Minibinder variants against a bacterial SnoaL-like domain-containing protein

Target sequence: MTVPTGPGDLAAVVDRLAIDDVLSSYAAGLDAQDWRLWRSIFVPEVVFDMQSVHGRPPVLEEIDKTVSVIRVQFAGFRATQHVIVNRRHTIEGDRAQVLATMQAWHWFDERCYTMFGYYDDKLVRTAEGWRLAEVQLNLTRTDGDPAVMKDAWRRGKELIANV

Starting binder sequence: MTEEELIEEILEIIHKEYDEFVEKHFPDGKSPKNPSELFYVIAYTASGELREKVPDDMSLEEYWKLRKKLIEKGEKELEEEYKESKGL

Computed backbone of the complex, before any changes:
Amino acid sequence: MTVPTGPGDLAAVVDRLAIDDVLSSYAAGLDAQDWRLWRSIFVPEVVFDMQSVHGRPPVLEEIDKTVSVIRVQFAGFRATQHVIVNRRHTIEGDRAQVLATMQAWHWFDERCYTMFGYYDDKLVRTAEGWRLAEVQLNLTRTDGDPAVMKDAWRRGKELIANV
Amino acid sequence: MTEEELIEEILEIIHKEYDEFVEKHFPDGKSPKNPSELFYVIAYTASGELREKVPDDMSLEEYWKLRKKLIEKGEKELEEEYKESKGL
């Protein structure tokens, strides 16, 4: 890390901090189930690459539809905690890539499923600030009971149906 | 199998999953709260299974278009079915 010495250096520091705020809001939005905050950090159509999680290819999704779906699963968890750290930025004009270590705990009652890995995300600068355009989660290890994820989907669906 | 036949096959799976959920949790004939949202979540998650049914050499852009068609058709059918089911 170099100490800023001029206006161009300061702009790079501001950009890195803004991108870090986007990643922090990703975690905070999910864990607090603050879907307005979580939605706000994306462009309208986002590539989600969760191939390391489920083996399926990347998908392009309208972010409003993604929110309407994942909030059902998250309502089924007792709690989640996402930690996103060790960020490394590559910023070229209005485009950026960030690599970040991630660890995520998901509880269904007393059972926990933990994901370890890293994000390889791409962002674009918009008139309203930096926004995520591509999210790639790369799992390196998991621990606990993967059924936690399916149980959360089930309970979330029961909650919206008022079972 | 044509693109339309594939979409119809997956929609049939979605309807089956929805009906099974309702039968399991509402055996007394009560309706689920938010039936449109419930059906949509089932449809959206089932669209992720589409990849297993298409040729391995399909490009990502072709896959994204097909998946979008599936979701849009499911949303349209859901909207029409919901209107009809309101007992009008």
């Amino acid at each position: 890390m170099t100490v800023p010495t001029g206006p161009g250096d300061l702009a790079a520091v501001v950009d890195r901090l803004a991108i870090d705020d986007v990643l922090s809001s990703y975690a905070a939005g999910l864990d607090a189930q603050d879907w307005r905050l979580w939605r706000s950090i994306f462009v309208p159509e986002v590539v989600f690459d969760m191939q390391s999680v489920h083996g399926r290819p990347p998908v392009l999704e309208e972010i409003d539809k993604t929110v309407s779906v994942i909030r059902v699963q998250f309502a089924g968890f007792r709690a989640t905690q996402h930690v996103i750290v060790n960020r490394r930025h590559t910023i070229e004009g209005d485009r950026a890539q960030v690599l970040a270590t991630m660890q995520a705990w998901h509880w269904f009652d007393e059972r926990c499923y933990t994901m370890f890995g890293y994000y390889d995300d791409k962002l674009v600068r918009t008139a309203e600030g930096w926004r995520l355009a591509e999210v790639q989660l790369n799992l390196t290890r998991t621990d606990g009971d993967p059924a936690v994820m399916k149980d959360a989907w089930r309970r979330g669906k029961e909650l919206i149906a008022n079972v | 199998m044509t693109e339309e036949e594939l979409i119809e096959e997956i929609l049939e799976i979605i309807h089956k999953e929805y009906d099974e959920f309702v039968e399991k949790h509402f055996p007394d004939g009560k309706s689920p709260k938010n039936p449109s949202e419930l059906f949509y979540v089932i449809a959206y998650t089932a669209s992720g299974e589409l990849r297993e049914k298409v040729p391995d050499d399909m490009s990502l852009e072709e896959y994204w278009k097909l998946r979008k068609k599936l979701i849009e058709k499911g949303e349209k059918e859901l909207e029409e079915e919901y209107k009809e089911s309101k007992g009008l």

All structures and binding effects described here come from computation, not from experiment.

After T45D and R51H, the binder is predicted to hold the target far more tightly than the starting design does. In binder helix 2, Thr45 rests against target Trp153, whereas Asp45 forms a salt bridge and a backbone hydrogen bond with target Arg56. His51 keeps the contact with target Pro57 and also reaches Arg56. Adding an acid and removing a positive charge plausibly suits this arginine, though neither mutation is tested alone. Both enter the template, the best design so far, on which each variant is built and against which it is judged.

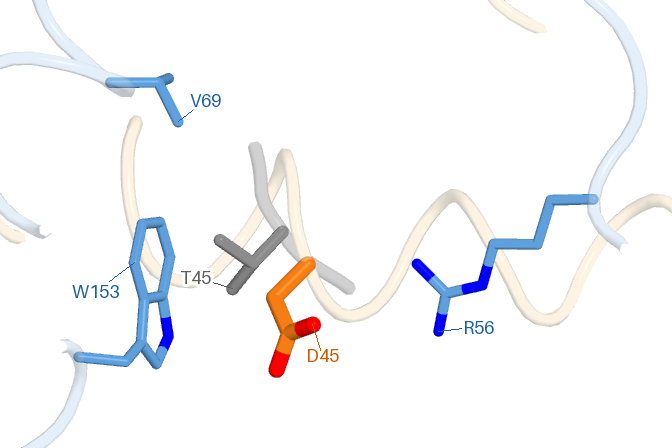
T45D, with the old side chain in gray, the new one in orange, and target Arg56, Val69 and Trp153 in blue. In every panel, a dashed line is a polar contact in that particular model; the text follows the consensus of the predictions, so the two can differ.

E37L with W64E renders the binder less potent in the prediction. Leu37, in helix 2, still meets target Ile160 but loses the glutamate's salt bridge to Arg71. In helix 3, Trp64 lies across target Val47, Pro58, Val59 and Leu60 and hydrogen-bonds to the Pro58 backbone, while Glu64 reaches only target Leu60. Either loss could explain the decline.

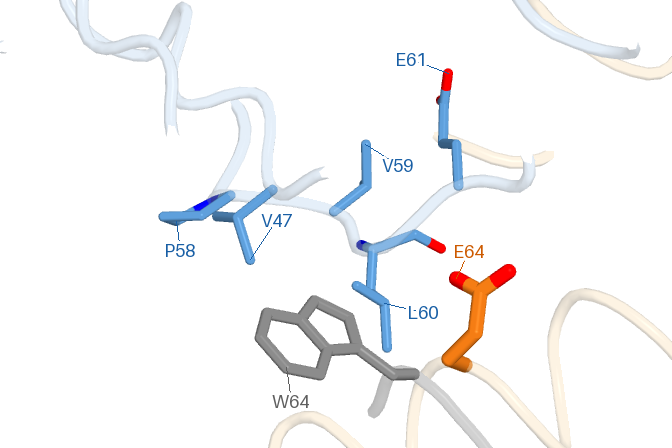
W64E beside target Val47, Pro58, Val59, Leu60 and Glu61.

The computed binding call for R67M is a loss. Arg67, in binder helix 3, pairs with target Glu61, whereas the uncharged methionine finds no lasting partner. Binder Tyr44 replaces Tyr40 in hydrogen bonding to Glu61, and Asp45 loses its bonds to target Arg56. The missing charge pairs are the likely cost.

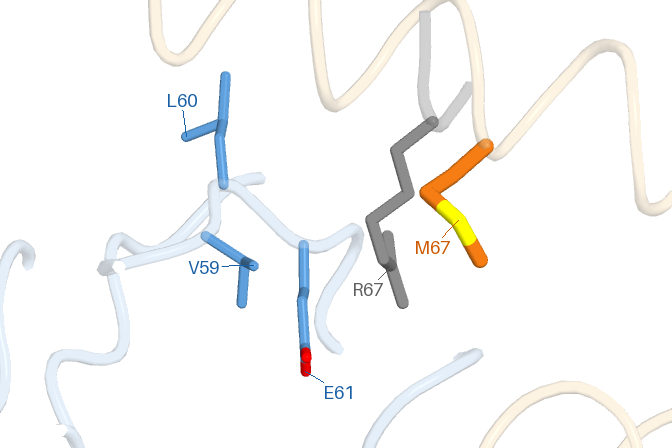
R67M beside target Val59, Leu60 and Glu61.

The predicted effect of G48Y and L60E on binding is a reduction. Tyr48, in helix 2, leans on target Arg56, which the glycine only grazed. In helix 3, binder Leu60 sits against target Pro58, and Glu60 largely gives up that contact. A charge probably suits the nonpolar proline ring poorly, though the added bulk at position 48 may also contribute.

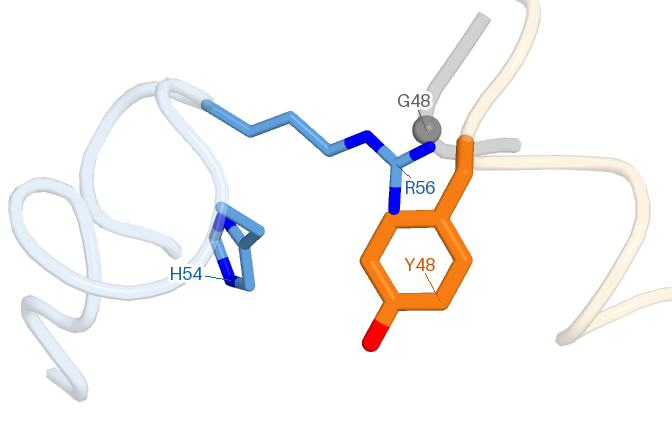
G48Y beside target His54 and Arg56.

The E37K and H51L mutations compromise predicted affinity. Lys37 touches target Ser68 but abandons Ile160 and the salt bridge to Arg71, while Leu51 retains the histidine's partners, target Arg56 and Pro57. Reversing the charge near Arg71 looks the likelier cause, although the pair does not isolate it.

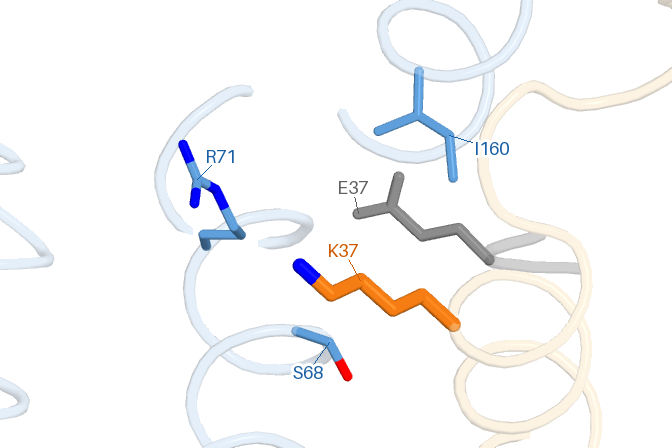
E37K beside target Ser68, Arg71 and Ile160.

After D45E and R67N, the binder is expected to hold on about as tightly as the template does. The longer Glu45 leaves target Arg56 to contact Trp153 and pair with Lys157. Asn67 loses the salt bridge to target Glu61, which now accepts a hydrogen bond from binder Tyr44 instead of Tyr40. Gains and losses may cancel, and the template keeps Asp45 and Arg67.

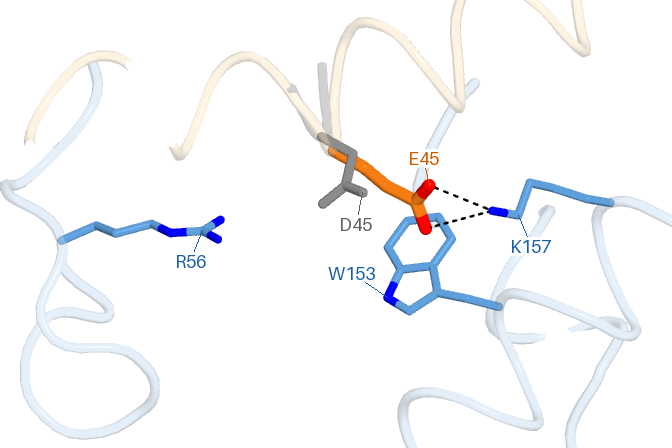
D45E beside target Arg56, Trp153 and Lys157.

H25N with H51S renders the modelled binder more potent. In helix 1, Asn25 contacts target Val163 where the histidine met Glu158. Ser51 stays against target Pro57 but releases Arg56, and binder Lys33 gains contact with target Ala161. Smaller polar side chains may fit these sites better, but their separate contributions are unknown. Both join the template.

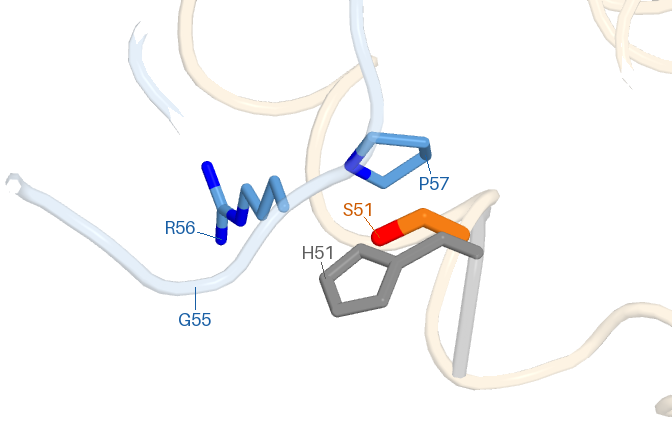
H51S beside target Gly55, Arg56 and Pro57.

For N34M with W64L, the predicted call is a loss of binding. Asn34, in the loop between binder helices 1 and 2, hydrogen-bonds to the backbone of target Ile160, and methionine trades that bond for nonpolar contact with Ile160 and Val163. Leu64 reaches only target Val59 and cannot donate the tryptophan's hydrogen bond to Pro58. Hydrophobicity alone seems insufficient at one or both positions.

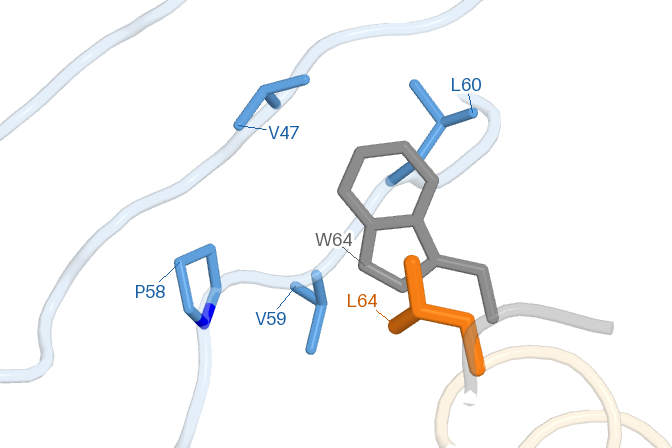
W64L beside target Val47, Pro58, Val59 and Leu60.

Judged against the template, the computed effect of F26L and L60W is a reduction in binding. Phe26, in the binder loop, covers target Ala161 and Val163, whereas Leu26 only skims Ala161 and Asn162. Binder Phe21 and Asn25 also lose Val163. Trp60 meets target Pro58 as the leucine did, so the thinner packing around position 26 is the more evident explanation.

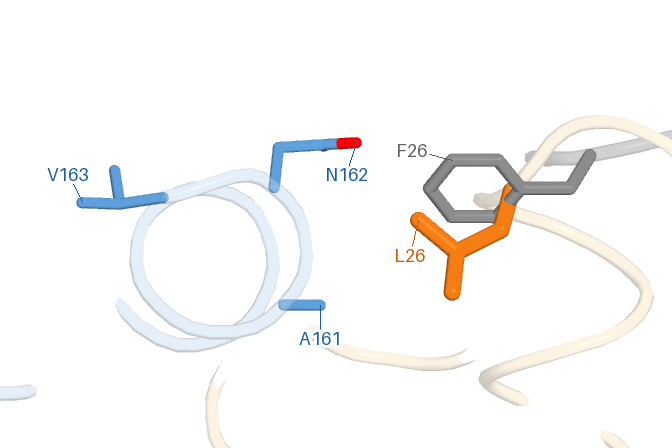
F26L beside target Ala161, Asn162 and Val163.

The P32I mutation boosts predicted affinity. Proline and isoleucine both touch target Ala161 from the binder loop, so that contact alone does not explain the gain. Nearby, binder Asn34 adds a backbone-to-backbone hydrogen bond with target Ile160, and farther away binder Lys68 pairs with target Glu62. Removing the proline ring may let the loop settle more favorably. Ile32 is carried into the template.

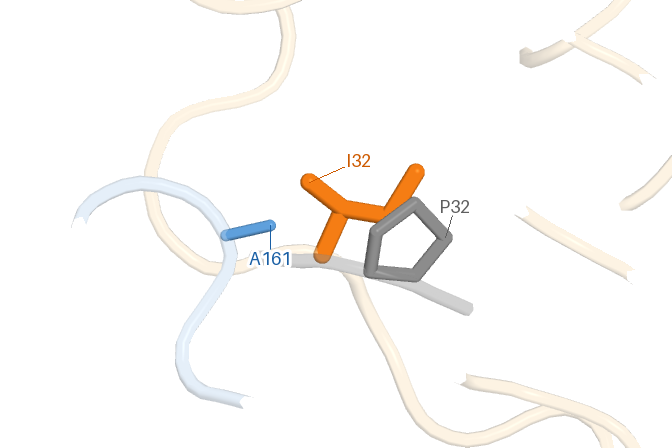
P32I beside target Ala161.

After W64E alone, the binder is predicted to hold the target far more loosely than the template does. Glu64 keeps target Val59 but loses target Val47, Leu60 and the hydrogen bond to the Pro58 backbone. The salt bridge from binder Lys68 to target Glu62 also disappears. This patch appears to need the indole's broad nonpolar face and NH donor, and glutamate offers neither.

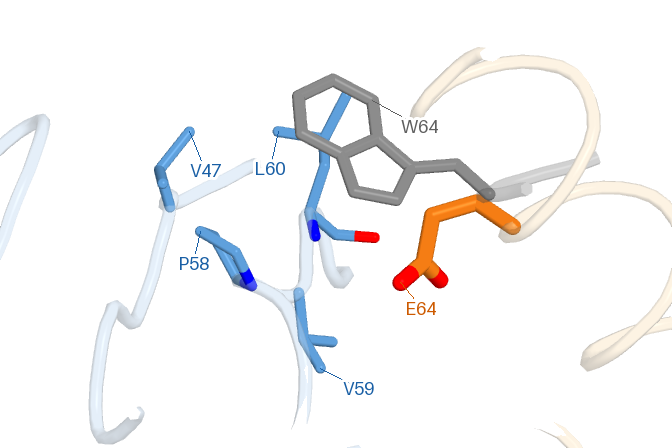
W64E beside target Val47, Pro58, Val59 and Leu60.

D45F with R67Q renders the binder far less potent in the prediction. In the current template, Asp45 hydrogen-bonds to target Trp153, while Phe45 leaves that residue and merely brushes Arg56. Gln67 loses the salt bridge to target Glu61. Since D45E with R67N is tolerated, the contrast suggests that an acid at position 45 matters, though the different replacements at 67 leave this uncertain.

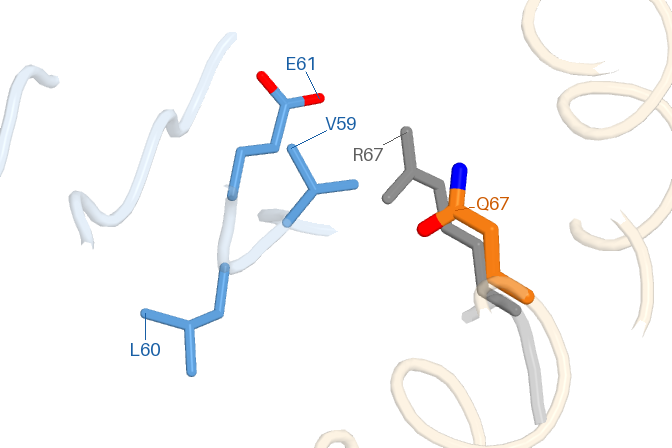
R67Q beside target Val59, Leu60 and Glu61.

The computed binding call for E17T is no change. Neither glutamate nor threonine at this helix 1 position keeps in touch with the target, which probably explains the indifference. The template retains Glu17.

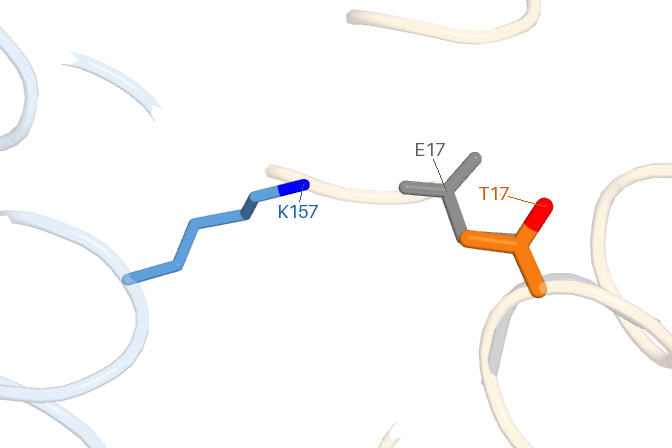
E17T with target Lys157.

The predicted effect of Y63D on binding is a large reduction. Tyr63, in binder helix 3, lies against target Pro57, whereas Asp63 makes only glancing contact with Pro58 and Val59. Binder Asn25 and Phe26 also lose target Val163. Aromatic rings pair well with proline, and a short, charged side chain is probably a poor substitute.

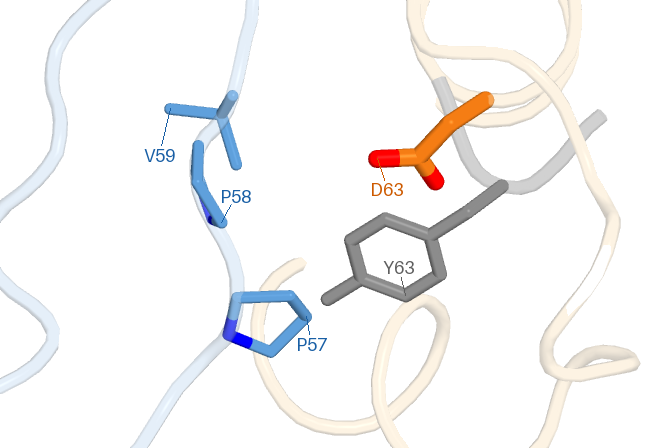
Y63D beside target Pro57, Pro58 and Val59.

The V41F and L60V mutations compromise modelled affinity. Val41, in binder helix 2, nestles among target Val72, Trp153 and Lys157, and phenylalanine keeps these and adds Val69. The shorter Val60 no longer reaches target Pro58. That lost contact, crowding by the new ring, or both could be responsible, and neither mutation is kept.

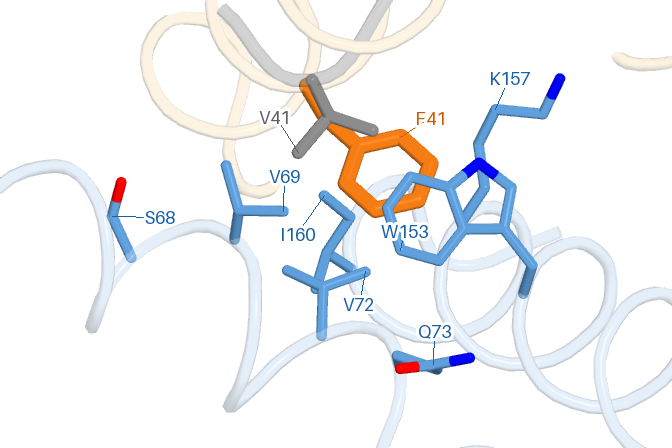
V41F among target residues including Val69, Val72, Trp153 and Lys157.

The best design overall carries H25N, P32I, T45D and R51S relative to the start. It is predicted to bind far better than the starting binder, and its interface is modelled with confidence.

Final binder sequence: MTEEELIEEILEIIHKEYDEFVEKNFPDGKSIKNPSELFYVIAYDASGELSEKVPDDMSLEEYWKLRKKLIEKGEKELEEEYKESKGL

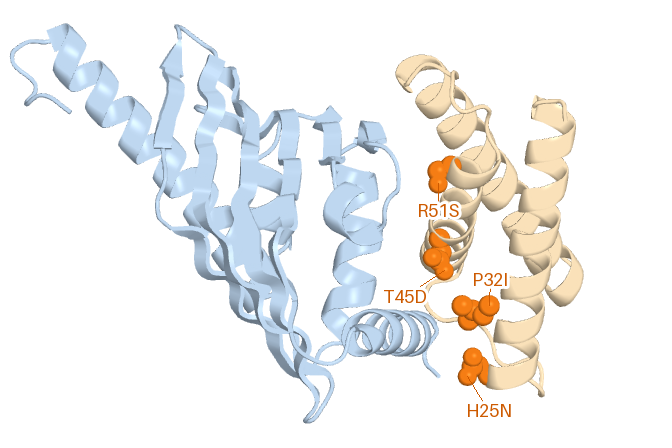
The final complex, with the target in pale blue, the binder in pale orange and the side chains that differ from the start as orange spheres.

Along target Pro57 to Leu60, the predictions favor large aromatic side chains from binder helix 3. Tyr63 covers Pro57, and Trp64 spans the adjoining nonpolar patch while bonding to its backbone. Replacing either alone with an acid is very costly. Leucine at binder position 60 also appears suitable, although its replacements are all tested in pairs.

Around that patch, the predictions favor complementary charges: binder Arg67 for target Glu61, binder Glu37 for target Arg71, and an acid at position 45 within reach of target Arg56, Trp153 and Lys157. Of these, only Arg67 is supported by a single mutation, and its loss is tolerated when R67N accompanies D45E. Against target Ile160 to Val163, the preferred binder loop has isoleucine rather than proline at 32 and, on the evidence of paired mutations, an aromatic Phe26 and a hydrogen-bonding Asn34. Small polar residues at binder positions 25 and 51 are favored together. The changes to avoid are stripping the aromatic rings, breaking charge pairs without compensation and, less certainly, adding bulk at binder positions 41 and 48.